The target is a DNA-binding protein from Staphylococcaceae, possibly a single domain of it.

Target sequence: MFYMIIQTVKKLIDSNIDATTIEKNTGVDASSIRRIRREERTVEKLSFEKGIALYNYQKQLEKENE

Starting antibody Fv, with heavy (HC) and light (LC) chains each numbered sequentially: VH: QVQLVQSGAEVKKPGSSVKVSCKASGYKFILRNLEWVRQAPGQGLEWMGIIRPFSGTTDYNQRFKGRVTITADESTSTAYMELSSLRSEDTAVYYCARIASPATTFLDLWGQGTLVTVSS VL: DIVMTQTPLSLSVTPGQPASISCRSSQSLLLSNGITLLHWYLQKPGQSPQLLIYEASNRFSGVPDRFSGSGSGTDFTLKISRVEAEDVGVYYCMQSLQLPTTFGQGTKLEIK

This is the structural model for those sequences.
Amino acid sequence: MFYMIIQTVKKLIDSNIDATTIEKNTGVDASSIRRIRREERTVEKLSFEKGIALYNYQKQLEKENE
Amino acid sequence: QVQLVQSGAEVKKPGSSVKVSCKASGYKFILRNLEWVRQAPGQGLEWMGIIRPFSGTTDYNQRFKGRVTITADESTSTAYMELSSLRSEDTAVYYCARIASPATTFLDLWGQGTLVTVSS
Amino acid sequence: DIVMTQTPLSLSVTPGQPASISCRSSQSLLLSNGITLLHWYLQKPGQSPQLLIYEASNRFSGVPDRFSGSGSGTDFTLKISRVEAEDVGVYYCMQSLQLPTTFGQGTKLEIK
């Protein structure tokens, strides 16, 4: 279960969606996103609450594109 | 047709609460975020908050100091905005509006507006 | 909060003449990916706001090509090349970069 969540959040991190747009649409601070993209922080170090918010957002994006 | 249809006009006394509904049709309600914006008579537009139905999360304009609560009911494709401790200054037209997609931030669809009049 | 300042606040235009509305933000609205989070809305008399221009320069579906948006960073312009009677209303710029989302004060466009 945690592996799938981490991999899903990594898809979001690897996308071209700007960190500010992610913040608007999730409530998760853009600085956390930017730090992970710069490899200054790992997805695994996110709080559970932030990780779930980003996971849900990536799932939402995938369902919108179906 | 894609639309947001809001509940009808309300007249309220100071100190009471109002709950405005916003029913979505023609698109998948859970997949698009909604914002609430109000407009006092003869005035500009003021953002109240956002609801993200997929996650159930919200953010509010701190100007309202916890008086606003925004909820969503997926089973009826309806969002709600409740404003408590009403004052005469809360007399306004209240709009719901849709963010165009989860990857964007602009509003592409607006409800027709709900006039809330607060008077004694 | 990002402050959005529109000028002029009121504009009276002869039909067929151009109109120009300025919007200034208190901080840059430009994202690192080149997208600018500035949008233009028109509220016609008695109606809800409607989207005209998104992300500074893109016309929304169904918006006539006499409307154009330009600018970057903090200074933005909406232009109407030939004003028509149906263009009457209040124009708002909006930033969607950070919460709270904020609007300019509005520019009322009237026909002389």
């Amino acid at each position: 279960m945690f592996y799938m969540i981490i991999q899903t959040v990594k898809k979001l991190i690897d996308s071209n969606i700007d960190a500010t747009t992610i913040e608007k649409n999730t409530g998760v601070d853009a600085s956390s996103i930017r730090r992970i993209r710069r490899e200054e922080r790992t997805v695994e170090k996110l709080s559970f609450e932030k990780g779930i918010a980003l996971y849900n957002y990536q799932k939402q994006l995938e369902k919108e594109n179906e | 047709q894609v639309q947001l249809v809001q509940s009808g006009a309300e007249v309220k006394k100071p100190g009471s609460s109002v709950k405005v509904s916003c029913k979505a049709s023609g698109y998948k309600f859970i997949l698009r975020n909604l914002e609430w914006v109000r407009q006092a008579p003869g005035q500009g537009l003021e953002w109240m908050g956002i609801i993200r139905p997929f996650s159930g999360t919200t953010d509010y304009n701190q100007r309202f100091k916890g008086r606003v609560t925004i909820t969503a009911d997926e089973s009826t494709s309806t969002a709600y905005m409740e404003l408590s401790s009403l004052r005469s200054e809360d007399t306004a037209v209240y709009y719901c509006a849709r963010i165009a997609s989860p990857a964007t931030t602009f509003l592409d669809l607006w409800g027709q507006g709900t006039l809330v009049t607060v008077s004694s | 909060d990002i402050v959005m300042t529109q000028t002029p606040l009121s504009l009276s235009v002869t039909p067929g003449q151009p109109a120009s509305i300025s919007c200034r933000s208190s901080q840059s609205l430009l994202l690192s990916n080149g997208i600018t989070l500035l949008h233009w809305y028109l509220q016609k008399p008695g109606q809800s706001p409607q989207l005209l221009i998104y992300e500074a320069s893109n016309r929304f579906s169904g918006v006539p090509d006499r409307f154009s948006g330009s600018g970057s960073g903090t200074d933005f312009t909406l232009k109407i090349s030939r004003v028509e009677a149906e263009d009457v209303g209040v124009y708002y710029c909006m930033q969607s970069l950070q919460l709270p989302t904020t609007f300019g004060q509005g520019t009322k466009l009237e026909i002389k």

Every structure and change in binding here is a computed prediction, not a measurement.

## Mutant 1

How does HC F54Q look for binding?

Prediction: Unremarkable, with binding about the same, so the starting design remains the parent. In CDR-H2, HC F54 rests against target N56, K59, Q60 and K63, while glutamine keeps only N56. New contacts may compensate: HC L31 packs against target Q60, and HC N33 and LC N33 hydrogen-bond to the target backbone at N25 and N16, respectively.

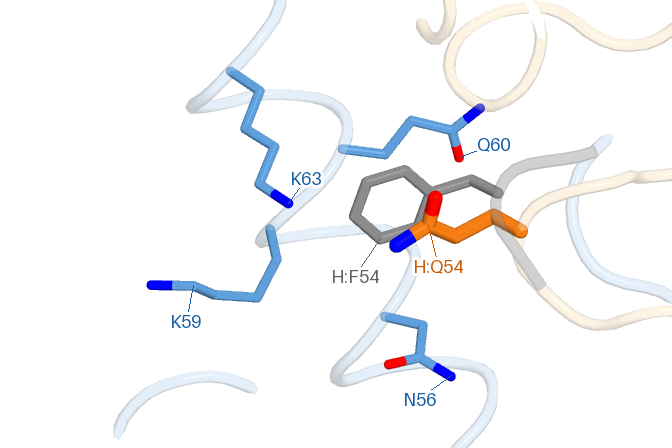
HC F54Q, with the old side chain gray, the new one orange, and target N56, K59, Q60 and K63 blue. In every panel, a dashed line is a polar contact in that particular model; the text counts only contacts that most of the models share.

## Mutant 2

How does binding shift, if at all, with HC E35Q?

Prediction: It shifts sharply downward, and the parent stays. HC E35 in CDR-H1 forms a salt bridge with target K24. Glutamine is similar in size but neutral, so the lost charge is the likely cause, though the mutant cannot be placed reliably on the target.

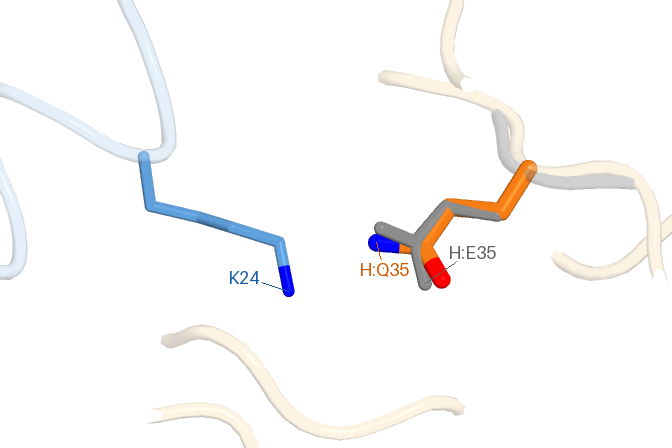
HC E35Q laid onto the parent's pose, with target K24.

## Mutant 3

Would HC S55A be preferred over the parent?

Prediction: Yes, it binds better and becomes the parent. In CDR-H2, serine only grazes target N56, whereas alanine lightly touches N25, A53, N56 and Q60. HC T57 also gains a hydrogen bond to the backbone of target T26. This spot seems to suit a nonpolar group better than a hydroxyl.

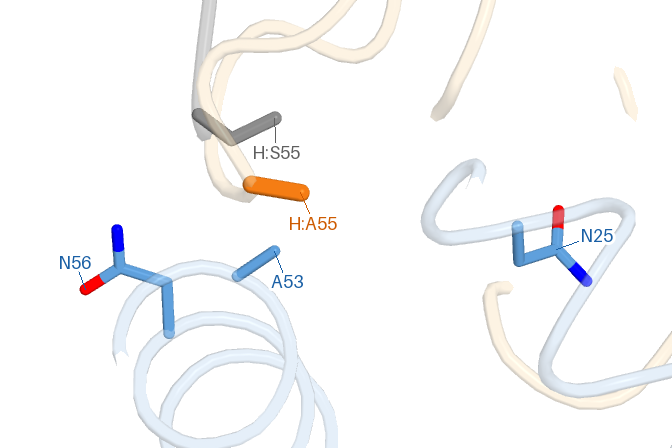
HC S55A with target N25, A53 and N56.

## Mutant 4

How does HC T104L look for binding?

Prediction: Essentially unchanged, so the parent stays. This CDR-H3 position hydrogen-bonds to target N25 through its backbone, which either residue can supply. Contacts from LC L31 to target T20 and LC S32 to target D18 disappear at little apparent cost.

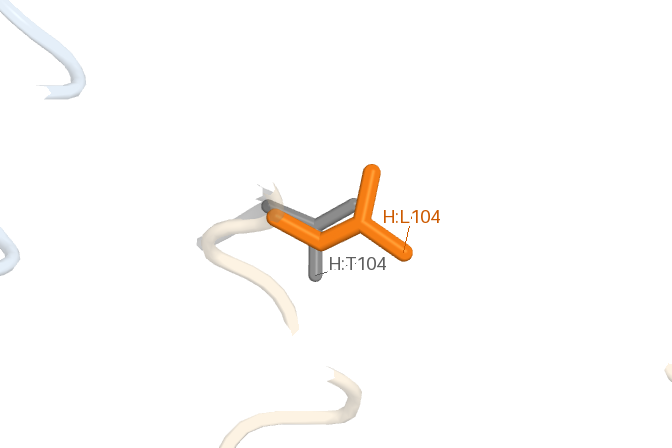
HC T104L, with no target residue close enough to draw.

## Mutant 5

Can you tell how binding shifts, if at all, with HC N33Q?

Prediction: It falls steeply, and the edit is dropped. HC N33 in CDR-H1 hydrogen-bonds to target N25. Glutamine keeps that bond and adds others to the target's N25 backbone and Q60, while HC I99 gains packing against target K24. These gains do not explain the decline; the longer side chain may fit only with strain.

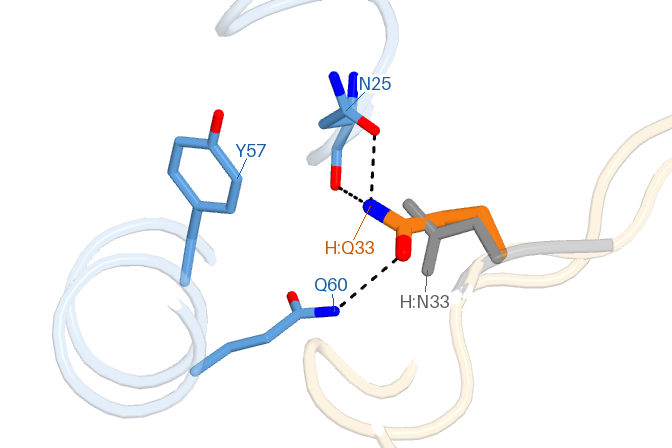
HC N33Q with target N25, Y57 and Q60.

## Mutant 6

Would LC L99A be preferred over the parent for engaging the target?

Prediction: No, they bind about equally, and the parent stays. LC L99 in CDR-L3 lies against target K24, while alanine makes no lasting target contact. That packing therefore appears dispensable.

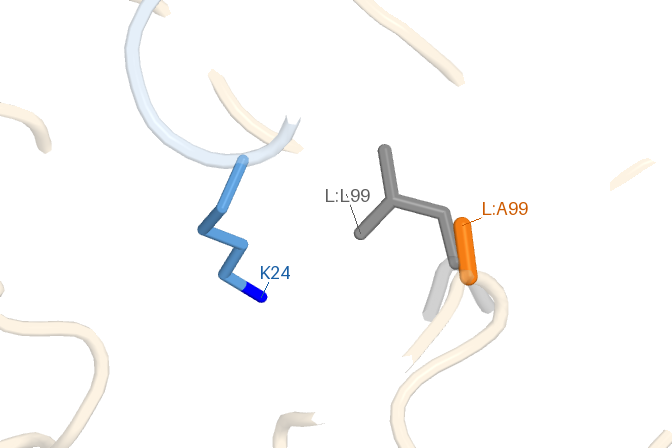
LC L99A with target K24.

## Mutant 7

How does HC T105Y look for binding?

Prediction: Poor; binding deteriorates greatly, and the parent is kept. HC T105 in CDR-H3 sits against T21 and K24 on a target helix. The mutant has no dependable modelled pose, but a tyrosine ring may be too large for the space threonine fills.

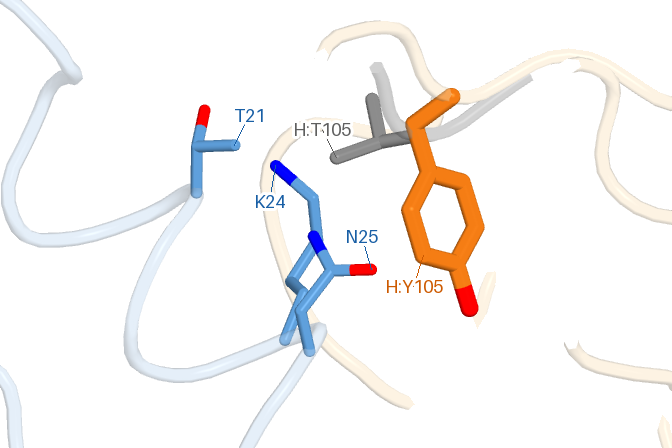
HC T105Y with target T21, K24 and N25.

## Mutant 8

How does binding shift, if at all, with HC S101G?

Prediction: It shifts upward, and the edit joins HC S55A in the parent. Neither residue at this CDR-H3 position contacts the target consistently, so contacts do not explain the gain. Glycine's backbone freedom might help the loop seat neighboring HC P102.

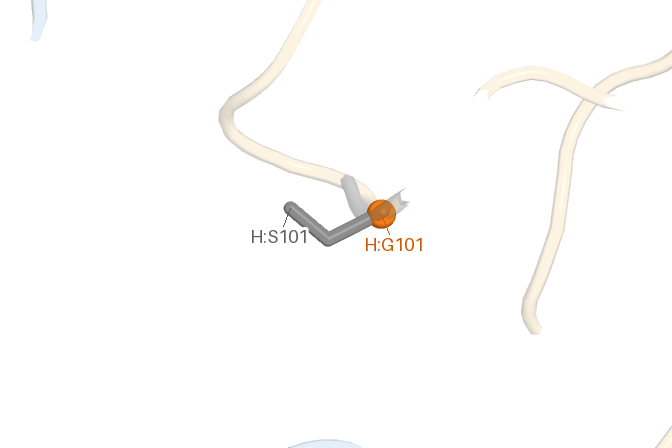
HC S101G, with no target residue near enough to show.

## Mutant 9

Would HC R52Y be preferred over the parent?

Prediction: No, the parent binds far better and stays. HC R52 in CDR-H2 hydrogen-bonds to the backbone of target K24 and lies along N25 and T26. With tyrosine, no trustworthy pose emerges. A rigid ring probably cannot reproduce arginine's reach and hydrogen bonding.

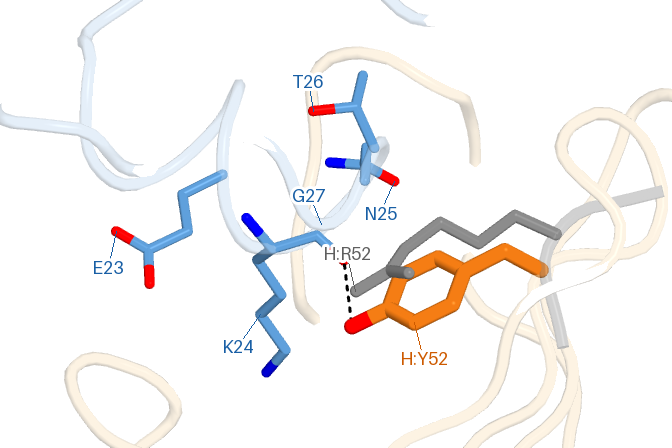
HC R52Y with target E23, K24, N25, T26 and G27.

## Mutant 10

How does LC S96F look for binding?

Prediction: Poor; binding is much weaker, and the edit is discarded. Both residues at this CDR-L3 position only brush target K24, but HC T105 loses its packing against target T21. The bulky ring may disturb the adjacent heavy-chain loop.

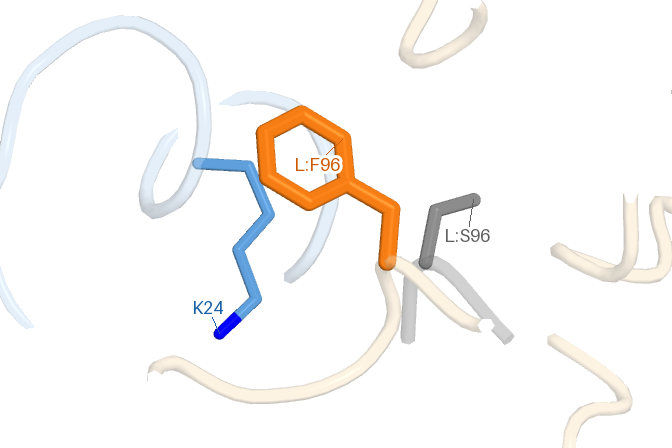
LC S96F with target K24.

## Mutant 11

Which way does binding move, if at all, with HC P102L?

Prediction: It moves far downward, so the parent stays. Both CDR-H3 residues hydrogen-bond through their backbone to target N25 and Y57 and pack against Q60, L61 and E64. Nearby, however, HC L31 loses target Q60 and K63, and HC F54 trades target N56 for Y57, while HC N33 and HC I99 gain contacts. Proline's compact, rigid ring may keep this region in register.

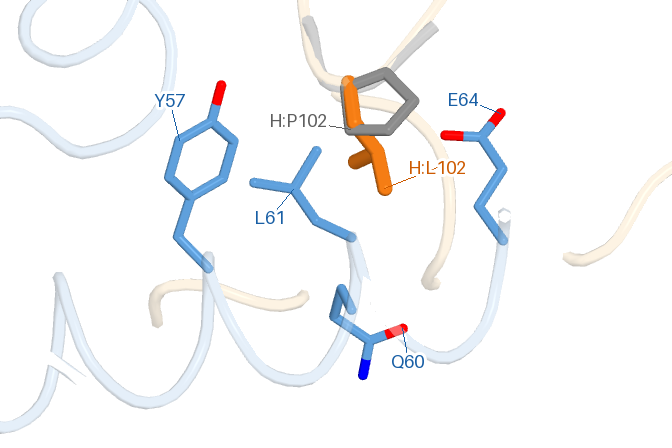
HC P102L with target Y57, Q60, L61 and E64.

## Mutant 12

Would HC R32H be preferred over the parent?

Prediction: No, neither binds clearly better, and the parent is kept. HC R32 in CDR-H1 forms a salt bridge with target E64, whereas histidine merely skims target Q60. This charge pair seems to contribute little.

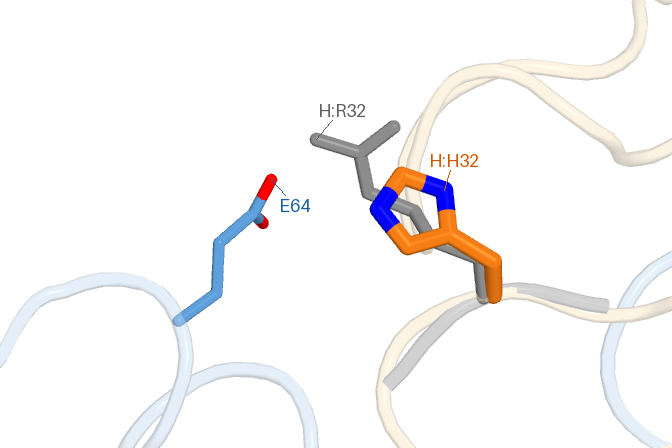
HC R32H with target E64.

## Mutant 13

How does HC R52S look for binding?

Prediction: Poor; binding deteriorates severely, and the parent stays. Serine is probably too short to replace arginine's contacts with target K24, N25 and T26, although the mutant's placement is uncertain. Together with the tyrosine result, this suggests a need for arginine's particular shape and chemistry.

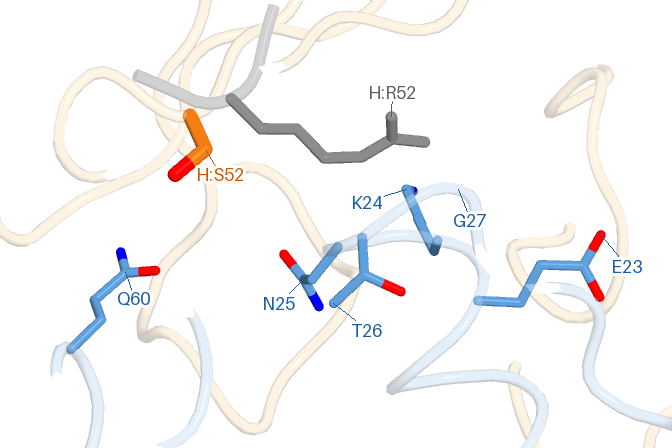
HC R52S with target E23 through G27 and Q60.

## Mutant 14

How does binding shift, if at all, with HC A55S?

Prediction: It drops sharply, so alanine stays. In the current parent, the HC A55 backbone hydrogen-bonds to target N56, which serine scarcely reaches. HC T57 loses its bond to the target T26 backbone and LC L31 leaves target T20, though HC I50 gains packing against target K24. The hydroxyl again seems ill suited here.

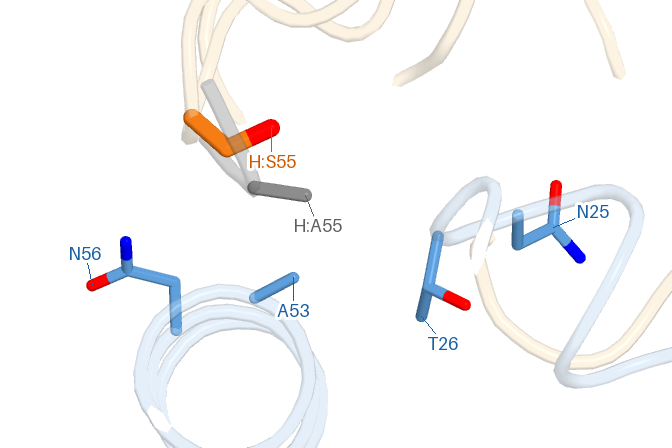
HC A55S with target N25, T26, A53 and N56.

## Mutant 15

Would HC A55V be preferred over the parent?

Prediction: Yes, it binds better and is carried forward with HC S101G. Valine keeps the backbone hydrogen bond to target N56 and adds packing against T26, A53 and Y57. Its branched, nonpolar side chain likely fills space that alanine leaves open.

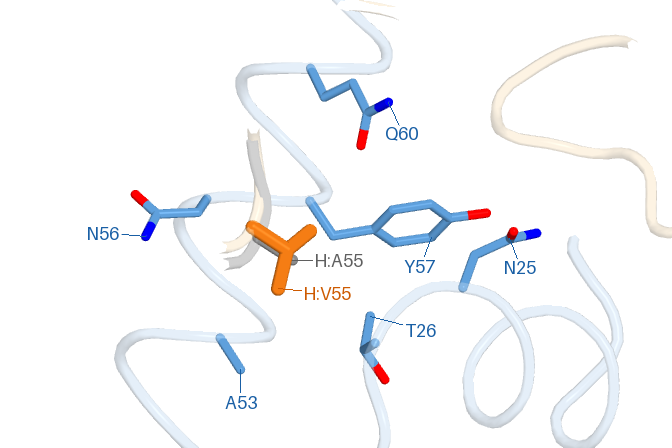
HC A55V with target N25, T26, A53, N56, Y57 and Q60.

## Mutant 16

How does LC L31I look for binding?

Prediction: Unremarkable, with binding much the same, so the parent stays. Both isomers rest against target D18 from CDR-L1 and appear interchangeable. A new hydrogen bond from the LC S32 backbone to target D18 brings no evident benefit.

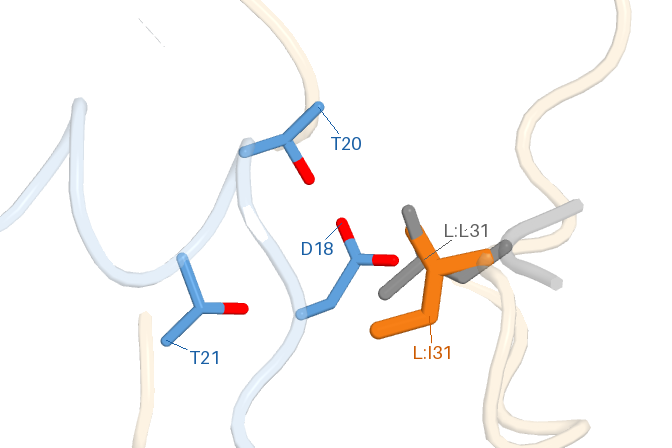
LC L31I with target D18, T20 and T21.

## Mutant 17

Can you tell how binding shifts, if at all, with LC T101D?

Prediction: It hardly shifts, and the parent is kept. In CDR-L3, threonine's hydrogen bond to target K24 becomes a salt bridge. Since HC E35 already pairs with that lysine, a second acid may only repay the cost of shedding its water.

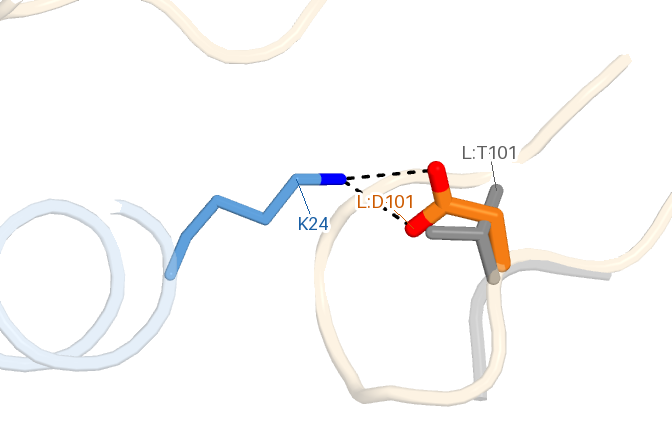
LC T101D with target K24.

## Mutant 18

Would HC F54Y be preferred over the parent?

Prediction: No, they bind about equally, and the parent stays. Either ring lies against target N56, K59, Q60 and K63, and the added hydroxyl finds no new hydrogen bond to the target.

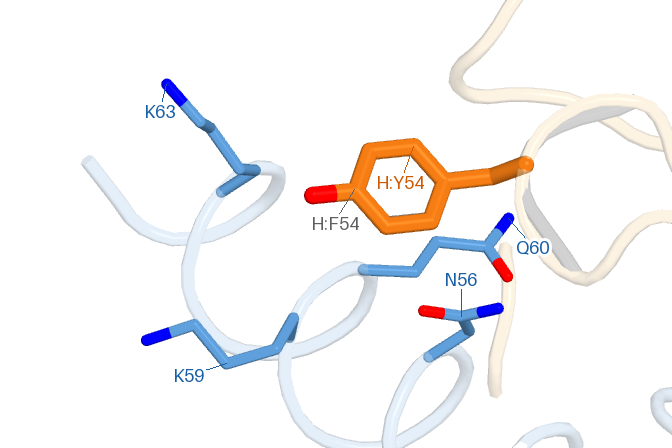
HC F54Y with target N56, K59, Q60 and K63.

## The resulting design

The best design overall is mutant 15, which carries HC S55V/S101G relative to the start and is predicted to bind far better, with a confidently modelled interface.

Final sequence: VH: QVQLVQSGAEVKKPGSSVKVSCKASGYKFILRNLEWVRQAPGQGLEWMGIIRPFVGTTDYNQRFKGRVTITADESTSTAYMELSSLRSEDTAVYYCARIAGPATTFLDLWGQGTLVTVSS VL: DIVMTQTPLSLSVTPGQPASISCRSSQSLLLSNGITLLHWYLQKPGQSPQLLIYEASNRFSGVPDRFSGSGSGTDFTLKISRVEAEDVGVYYCMQSLQLPTTFGQGTKLEIK

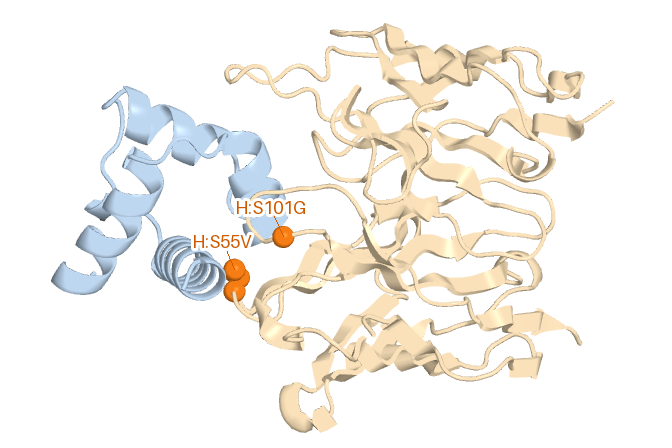
The whole final complex, with the target pale blue, the binder pale orange, and side chains that differ from the start as orange spheres.

## What this target wants

The predictions favor a heavy-chain grip on target K24 to T26 and the helical face from A53 to E64. That means an acid at HC 35 for target K24, arginine at HC 52 for that lysine's backbone, and asparagine at HC 33 for target N25. HC 55 does best with a compact nonpolar side chain, valine ahead of alanine and alanine ahead of serine. In CDR-H3, the favored residues are HC G101, P102 and T105.

Predicted binding tolerates the edits tried at HC 32, 54 and 104 and at LC 31, 99 and 101. The models argue against neutralizing HC E35, lengthening HC N33, replacing HC R52 or P102, and putting large rings at HC 105 or LC 96. Extra hydrogen bonds or salt bridges alone are no reason to expect tighter binding.